Designing a minibinder for a YCII-related protein

The target is a YCII-related protein from Bacillus cytotoxicus. Its binding site spans several largely hydrophobic beta strands, a charged loop and parts of the neighbouring helices.

Target sequence: MFIVLLKYVKPLNVVENFLQEHVDFLDKHYKRNSFIFSGRRDPRIGGVILVNSDDEVAVQEILMEDPFYNLHLLNMPTSFHHLLTVKRVY

Starting binder, 64 residues long: MSEEEERRELAEVLERVKADLQKPPGTPTIIKSMSPRPTVIEILRELLREIMGAELRGPDRAAQ

This is the structural model for those sequences.
């Protein structure tokens, strides 16, 4: 099981404009029994998700579906292999 | 796993969560935790609520 700590990189007032899209993403993964619980931090610098998985790569792939990532409200973990593993031309 | 081993692992996970709260905003942090036993899940829910002041729900529509 994994504890995912989310940290916003944009002001909260920008983040709040996209909360419904984020909630829809959470609901999808609750229905699949991948998310156990989640919540916002106080102060609201981010959130927390408890994920039912044995595979960190699978967790990272799920997090890439988050609209907050696609809207650049979060940075992705350094192990995001689509962006971080782009082959260097030698 | 014994109850002592579970308590030790829980303490280690919580120290990692506390250390992460001191980090600047940026990349999400992924912390490996114990097996998803109901008692462990409820303990984590309460401790994370106390440490972070988080409004924890499951299923939750207000996570951020």
């Amino acid at each position: 099981m994994f504890i995912v700590l989310l940290k916003y990189v944009k002001p909260l007032n920008v983040v709040e404009n996209f909360l419904q899209e984020h909630v829809d993403f959470l609901d999808k993964h609750y229905k699949r029994n991948s998310f156990i619980f989640s919540g916002r931090r106080d102060p609201r610098i981010g959130g927390v998700i408890l994920v039912n998985s044995d595979d960190e790569v699978a967790v990272q792939e799920i997090l890439m579906e988050d609209p907050f990532y696609n809207l650049h409200l979060l940075n992705m973990p350094t192990s995001f292999h689509h962006l971080l593993t782009v082959k260097r031309v030698y | 796993m014994s109850e002592e081993e579970e308590r030790r692992e829980l303490a280690e996970v919580l120290e990692r969560v506390k250390a992460d709260l001191q980090k600047p905003p940026g990349t999400p942090t992924i912390i490996k935790s114990m097996s998803p036993r109901p008692t462990v899940i409820e303990i984590l829910r309460e401790l994370l609520r106390e440490i972070m002041g988080a409004e924890l729900r499951g299923p939750d529509r207000a996570a951020q």

The binder pairs its single strand with the target's first strand at M1, I3 and L5. Its first helix sits by target L5 and K7, its second covers target F37 and L50, and its tail runs past target R40 and Y30. All structures and binding outcomes here are computed, not measured. Each round makes a swap in the template, meaning the best binder so far.

1. The binder is altered by V40F, and its predicted grip stays about as it was. The valine, in the second helix, only grazes target M1, whereas phenylalanine rests against it. Binder L44 also reaches target I3, but the extra hydrophobic contact brings no clear benefit, and the template keeps valine.

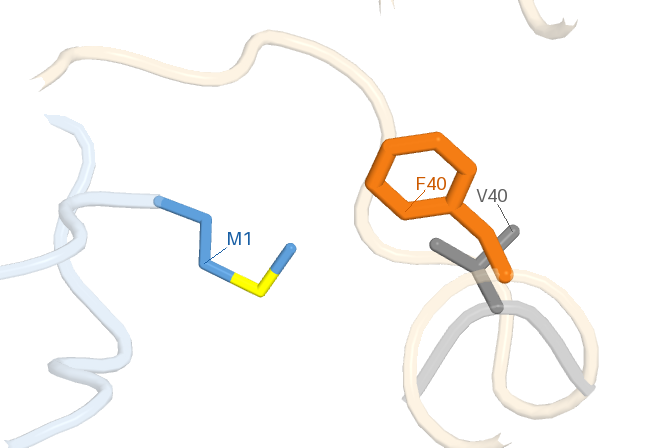
V40F beside target M1, with the old side chain in gray, the new one in orange and the target in blue. Dashes in these pictures mark polar contacts in a single prediction; the discussion ignores those that don't recur across predictions.

2. A54I is expected to leave affinity essentially intact. Alanine in the tail hardly meets the target, while isoleucine nestles against target G39, R40, R41 and V48. Binder Q64 gains contacts too, but binder M52 loses target V48 and binder R57 loses its hydrogen bond to target Y30. These changes may cancel out, and the swap is not kept.

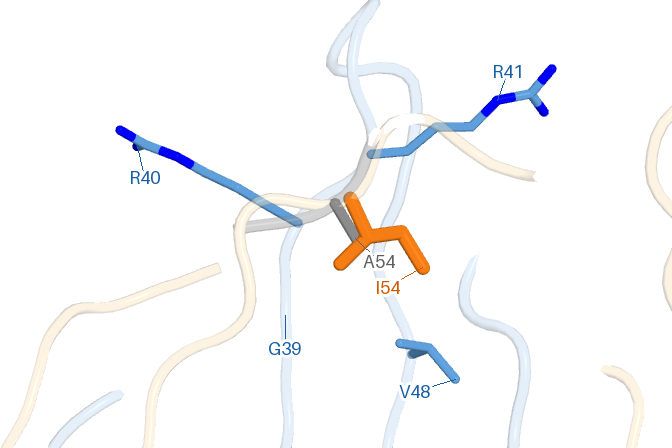
A54I with target G39, R40, R41 and V48.

3. S33V is worth a look, because it greatly improves predicted binding. Both residues make the strand's backbone hydrogen bond with target M1 and lie against target M1 and I3, and binder L44 now meets I3 as well. Valine probably helps because it favors a strand shape and suits these greasy neighbours better than a hydroxyl does. This design becomes the template.

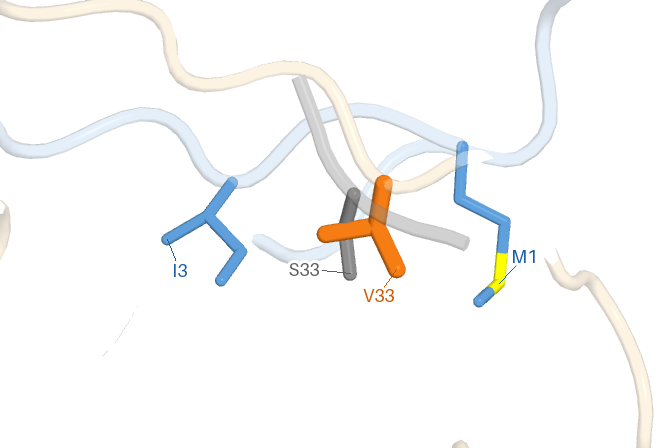
S33V with target M1 and I3.

4. The computed binding verdict on I31L: worsened. The strand keeps its backbone bond with target I3, but elsewhere binder D20 loses a salt bridge that the template makes with target R41. Leucine is less inclined to form strands than isoleucine and may shift how the binder sits. Isoleucine stays.

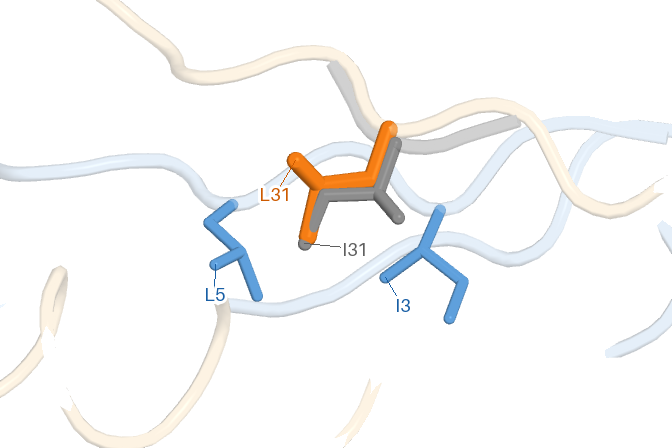
I31L with target I3 and L5.

5. In terms of predicted binding, I30V is neither a clear gain nor a clear loss. The shorter strand residue still leans on target F2 but no longer reaches target E56, which suggests that the E56 contact matters little. The template is unchanged.

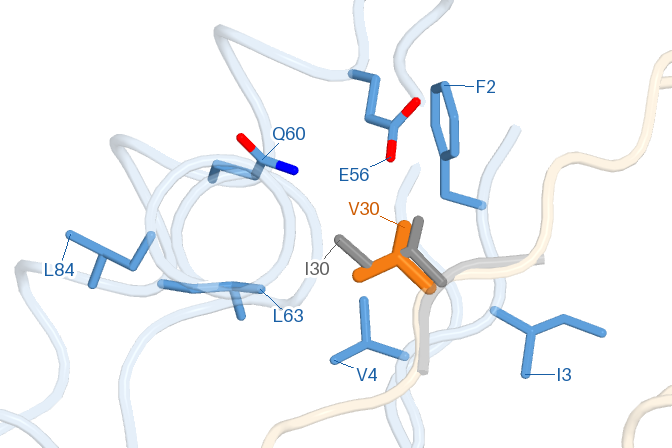
I30V among target residues including F2, E56 and L63.

6. The binder takes on T29A, and its modelled grip loosens. Alanine preserves both the strand's backbone bond and its contact with target L5, yet binder P28 comes away from target L6, and binder L44 from target I3. Threonine's branched side chain may steady the strand and its surroundings, and it remains in the template.

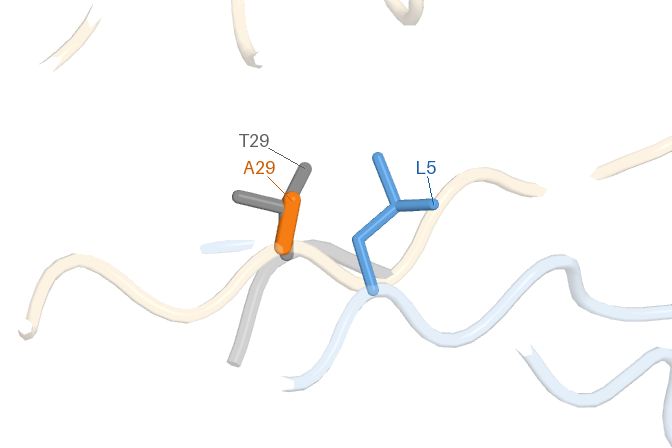
T29A beside target L5.

7. I41V is expected to leave affinity about the same. From the second helix, valine reaches the same hydrophobic patch as isoleucine, formed by target M1, I36, F37 and L50. The patch seems to tolerate one carbon fewer, but the swap is not carried forward.

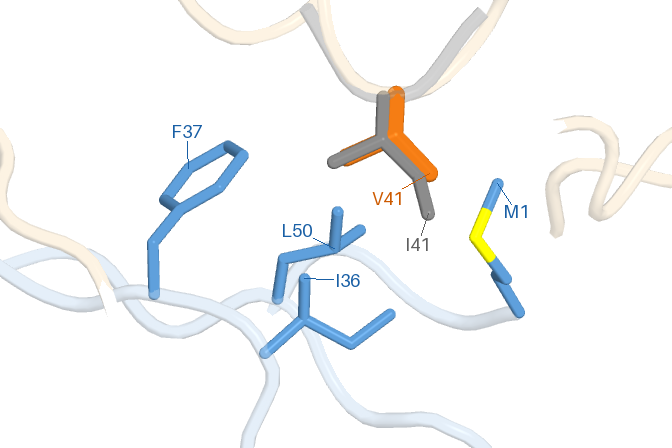
I41V with target M1, I36, F37 and L50.

8. A look at L21I shows that it hardly moves predicted binding. This leucine in the first helix only brushes target R41, and isoleucine makes no lasting contact at all. There is apparently little to lose here, and the template stands.

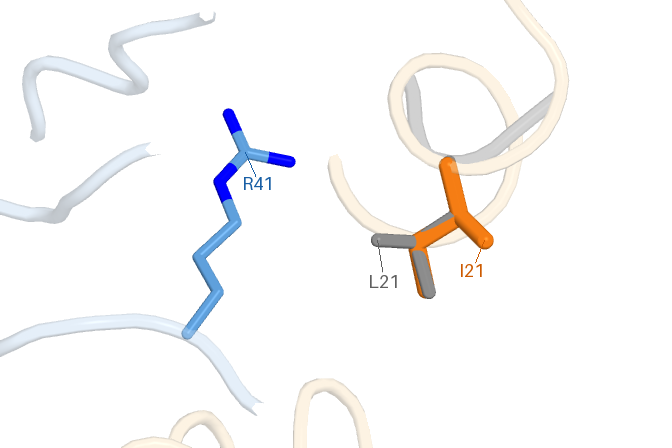
L21I near target R41.

9. The computed binding verdict on D20R: much worse. In the first helix, aspartate touches target L5, makes a backbone hydrogen bond to target K7 and forms salt bridges with target K7 and R41. Arginine retains only a glancing contact with L5, probably because its positive charge is unwelcome beside two others. Binder I30 picks up target P77, but the swap is dropped.

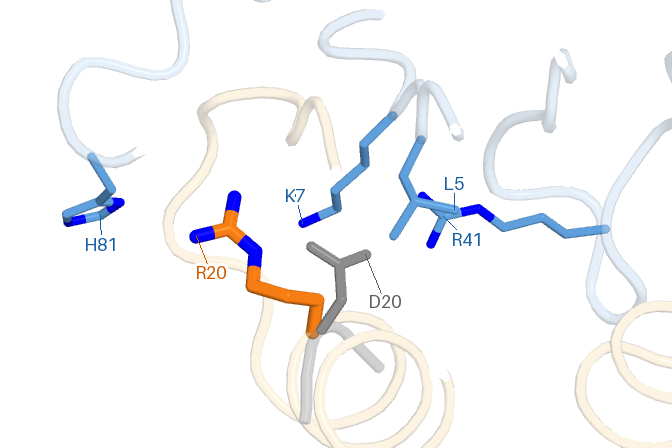
D20R with target L5, K7, R41 and H81.

10. For predicted binding, P59A is an improvement over the template. Proline and alanine both sit against target Y30, so the contacts don't explain the gain. Removing the rigid ring may let the binder's tail settle more comfortably. The swap joins S33V in the template.

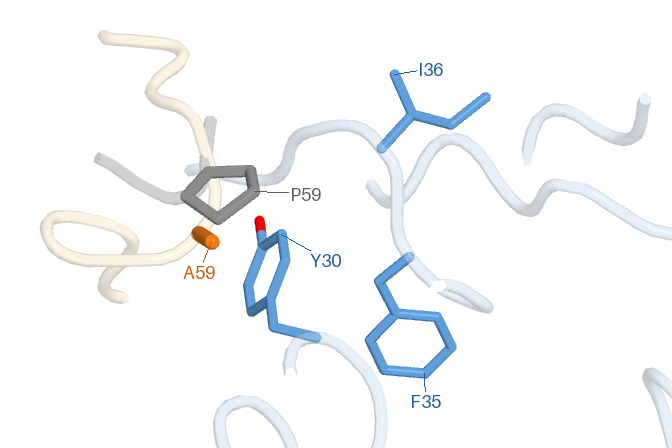
P59A with target Y30, F35 and I36.

11. With D20E, the binder's predicted grip loosens. Glutamate keeps the backbone hydrogen bond to target K7 but gives up the salt bridges and the contact with target L5. Binder I30 and M52 gain target L63 and V48, respectively, without making up for it. The charge is the same, so the added length is the likely problem, and aspartate stays.

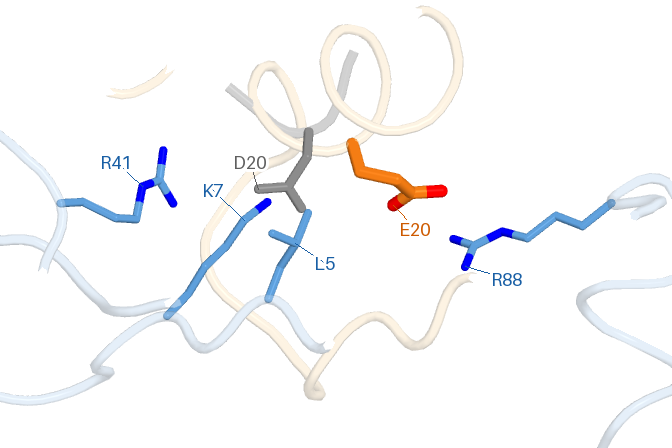
D20E with target L5, K7, R41 and R88.

12. K23R is expected to leave affinity largely intact. In the loop after the first helix, arginine preserves both the positive charge and the backbone hydrogen bond to target K7. Binder G58 gains a hydrogen bond to target Y30 while binder Q64 leaves target L26. The template keeps lysine.

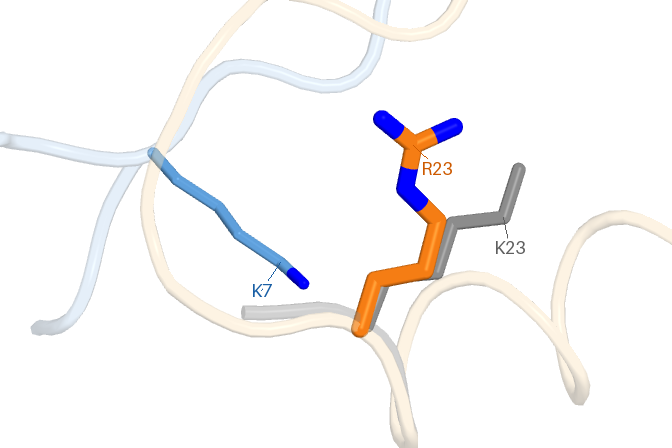
K23R beside target K7.

13. I41W is worth a look, because it severely impairs predicted binding. Isoleucine fits against target M1, I36, F37 and L50, but with tryptophan the binder cannot be placed reliably, so its new contacts are unknown. Since valine is tolerated, the likeliest reason is that the bulky rings have no room. The swap is discarded.

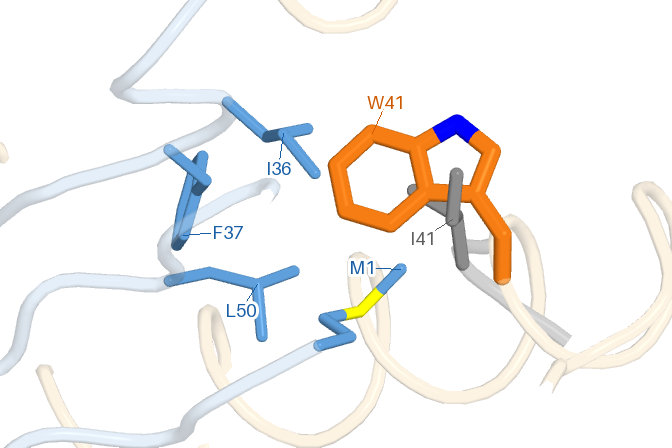
I41W with target M1, I36, F37 and L50.

14. The computed binding verdict on V17L: improved. Valine in the first helix scarcely reaches target L5, whereas the longer leucine settles onto it, plausibly closing a hydrophobic gap. Binder G53 also gains a backbone bond with target D42. The template now carries V17L+S33V+P59A.

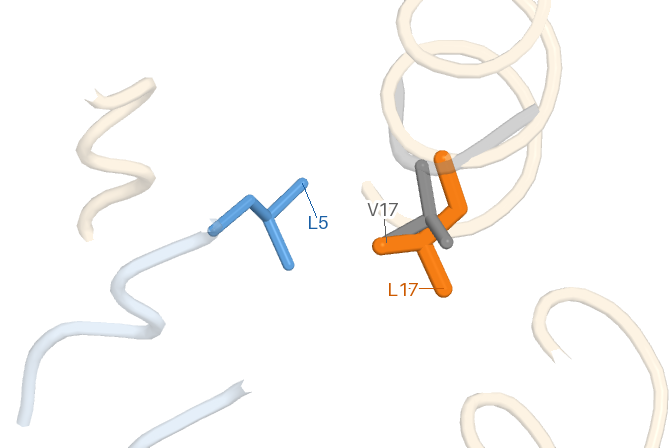
V17L beside target L5.

15. In terms of predicted binding, D20E on this newer template is a large step backward. This time glutamate holds on to target L5 and the salt bridge with target K7, but loses the backbone hydrogen bond to K7 and the bridge to target R41. The bond between binder G53 and target D42 goes too. Every replacement of binder D20 loses the R41 bridge, which suggests that it matters, and aspartate again stays.

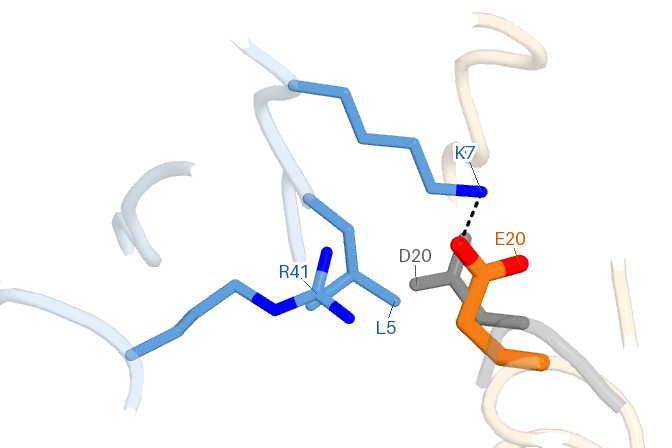
D20E with target L5, K7 and R41.

16. P36K is expected to leave affinity roughly where it is. Proline, in the loop after the strand, only skims target M1. Lysine lies against it and adds a hydrogen bond to target N52 and a salt bridge with target D54. The cost of shedding water and fixing a flexible side chain may offset these links, and the swap is not kept.

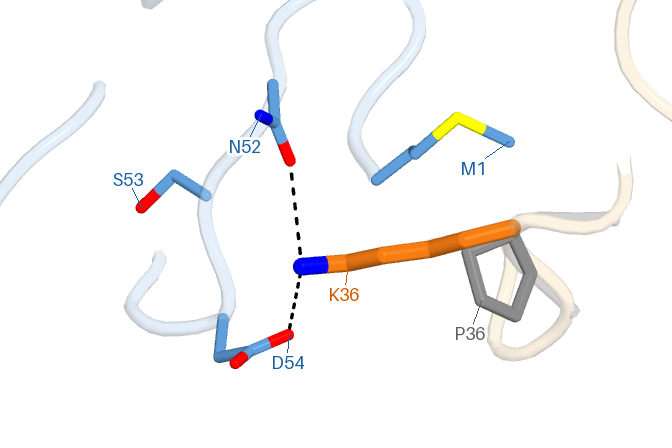
P36K with target M1, N52, S53 and D54.

17. A look at K32P shows little change in predicted binding. Both residues rest on target F2. Proline often disrupts strands, but the pairing here runs through binder T29, I31 and V33, so its lack of a backbone NH may cost little. The template is unchanged.

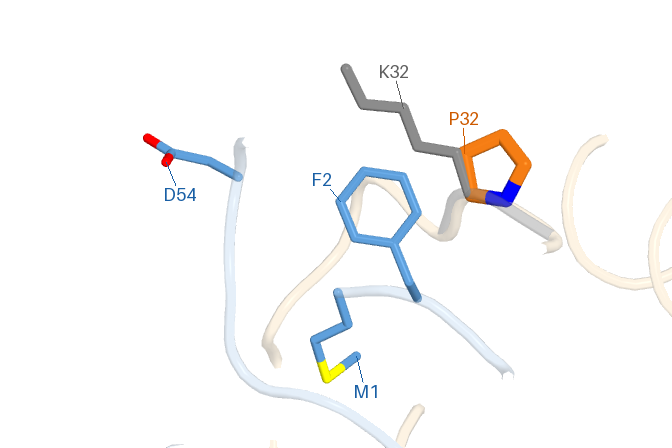
K32P with target M1, F2 and D54.

18. The computed binding verdict on M52N: much worse. At the end of the second helix, methionine presses against target L5 and R41. Asparagine keeps the backbone bond with target D42 and hydrogen-bonds to R41, but the packing is gone, and binder D20 and K23 lose their backbone hydrogen bonds to target K7. A short polar side chain probably cannot fill this space, and methionine stays.

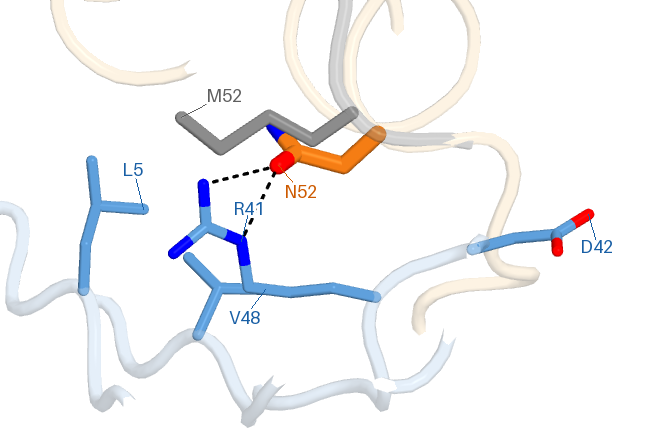
M52N with target L5, R41, D42 and V48.

The best design is V17L+S33V+P59A. It is predicted to bind far better than the start, with a confidently modelled interface.

Final sequence: MSEEEERRELAEVLERLKADLQKPPGTPTIIKVMSPRPTVIEILRELLREIMGAELRGADRAAQ

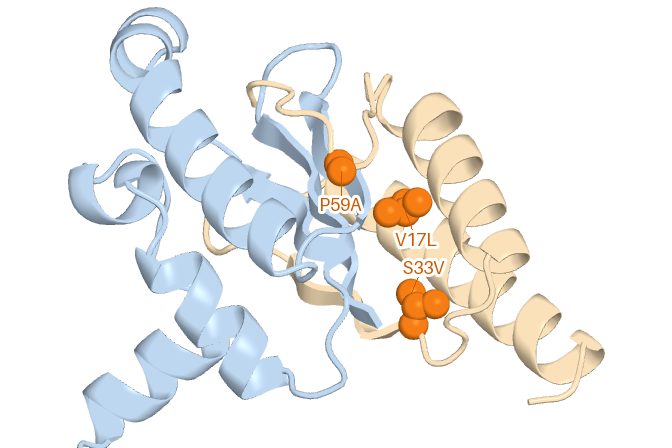
The final complex, with the target in pale blue, the binder in pale orange and the side chains that differ from the start as orange spheres.

The predictions favor a binder that pairs a strand with target M1, I3 and L5, using the beta-branched residues T29, I31 and V33. Around that strand they favor well-fitted hydrophobic side chains: binder L17 and M52 on target L5, and isoleucine or valine at binder position 41 against target F37 and L50. Binder L44 and L48 extend this surface, though neither is tested by a swap. Target K7 and R41 are best met by aspartate at binder position 20, and alanine does better than proline at binder position 59, beside target Y30.

In the binder, the predictions argue against lengthening D20 or reversing its charge, putting a bulky ring at position 41 or a short polar residue at 52, and giving up beta branching where the strand pairs. Added contacts at binder positions 36, 40 and 54 bring no clear predicted gain, so the fit along the strand and around target L5 deserves attention first.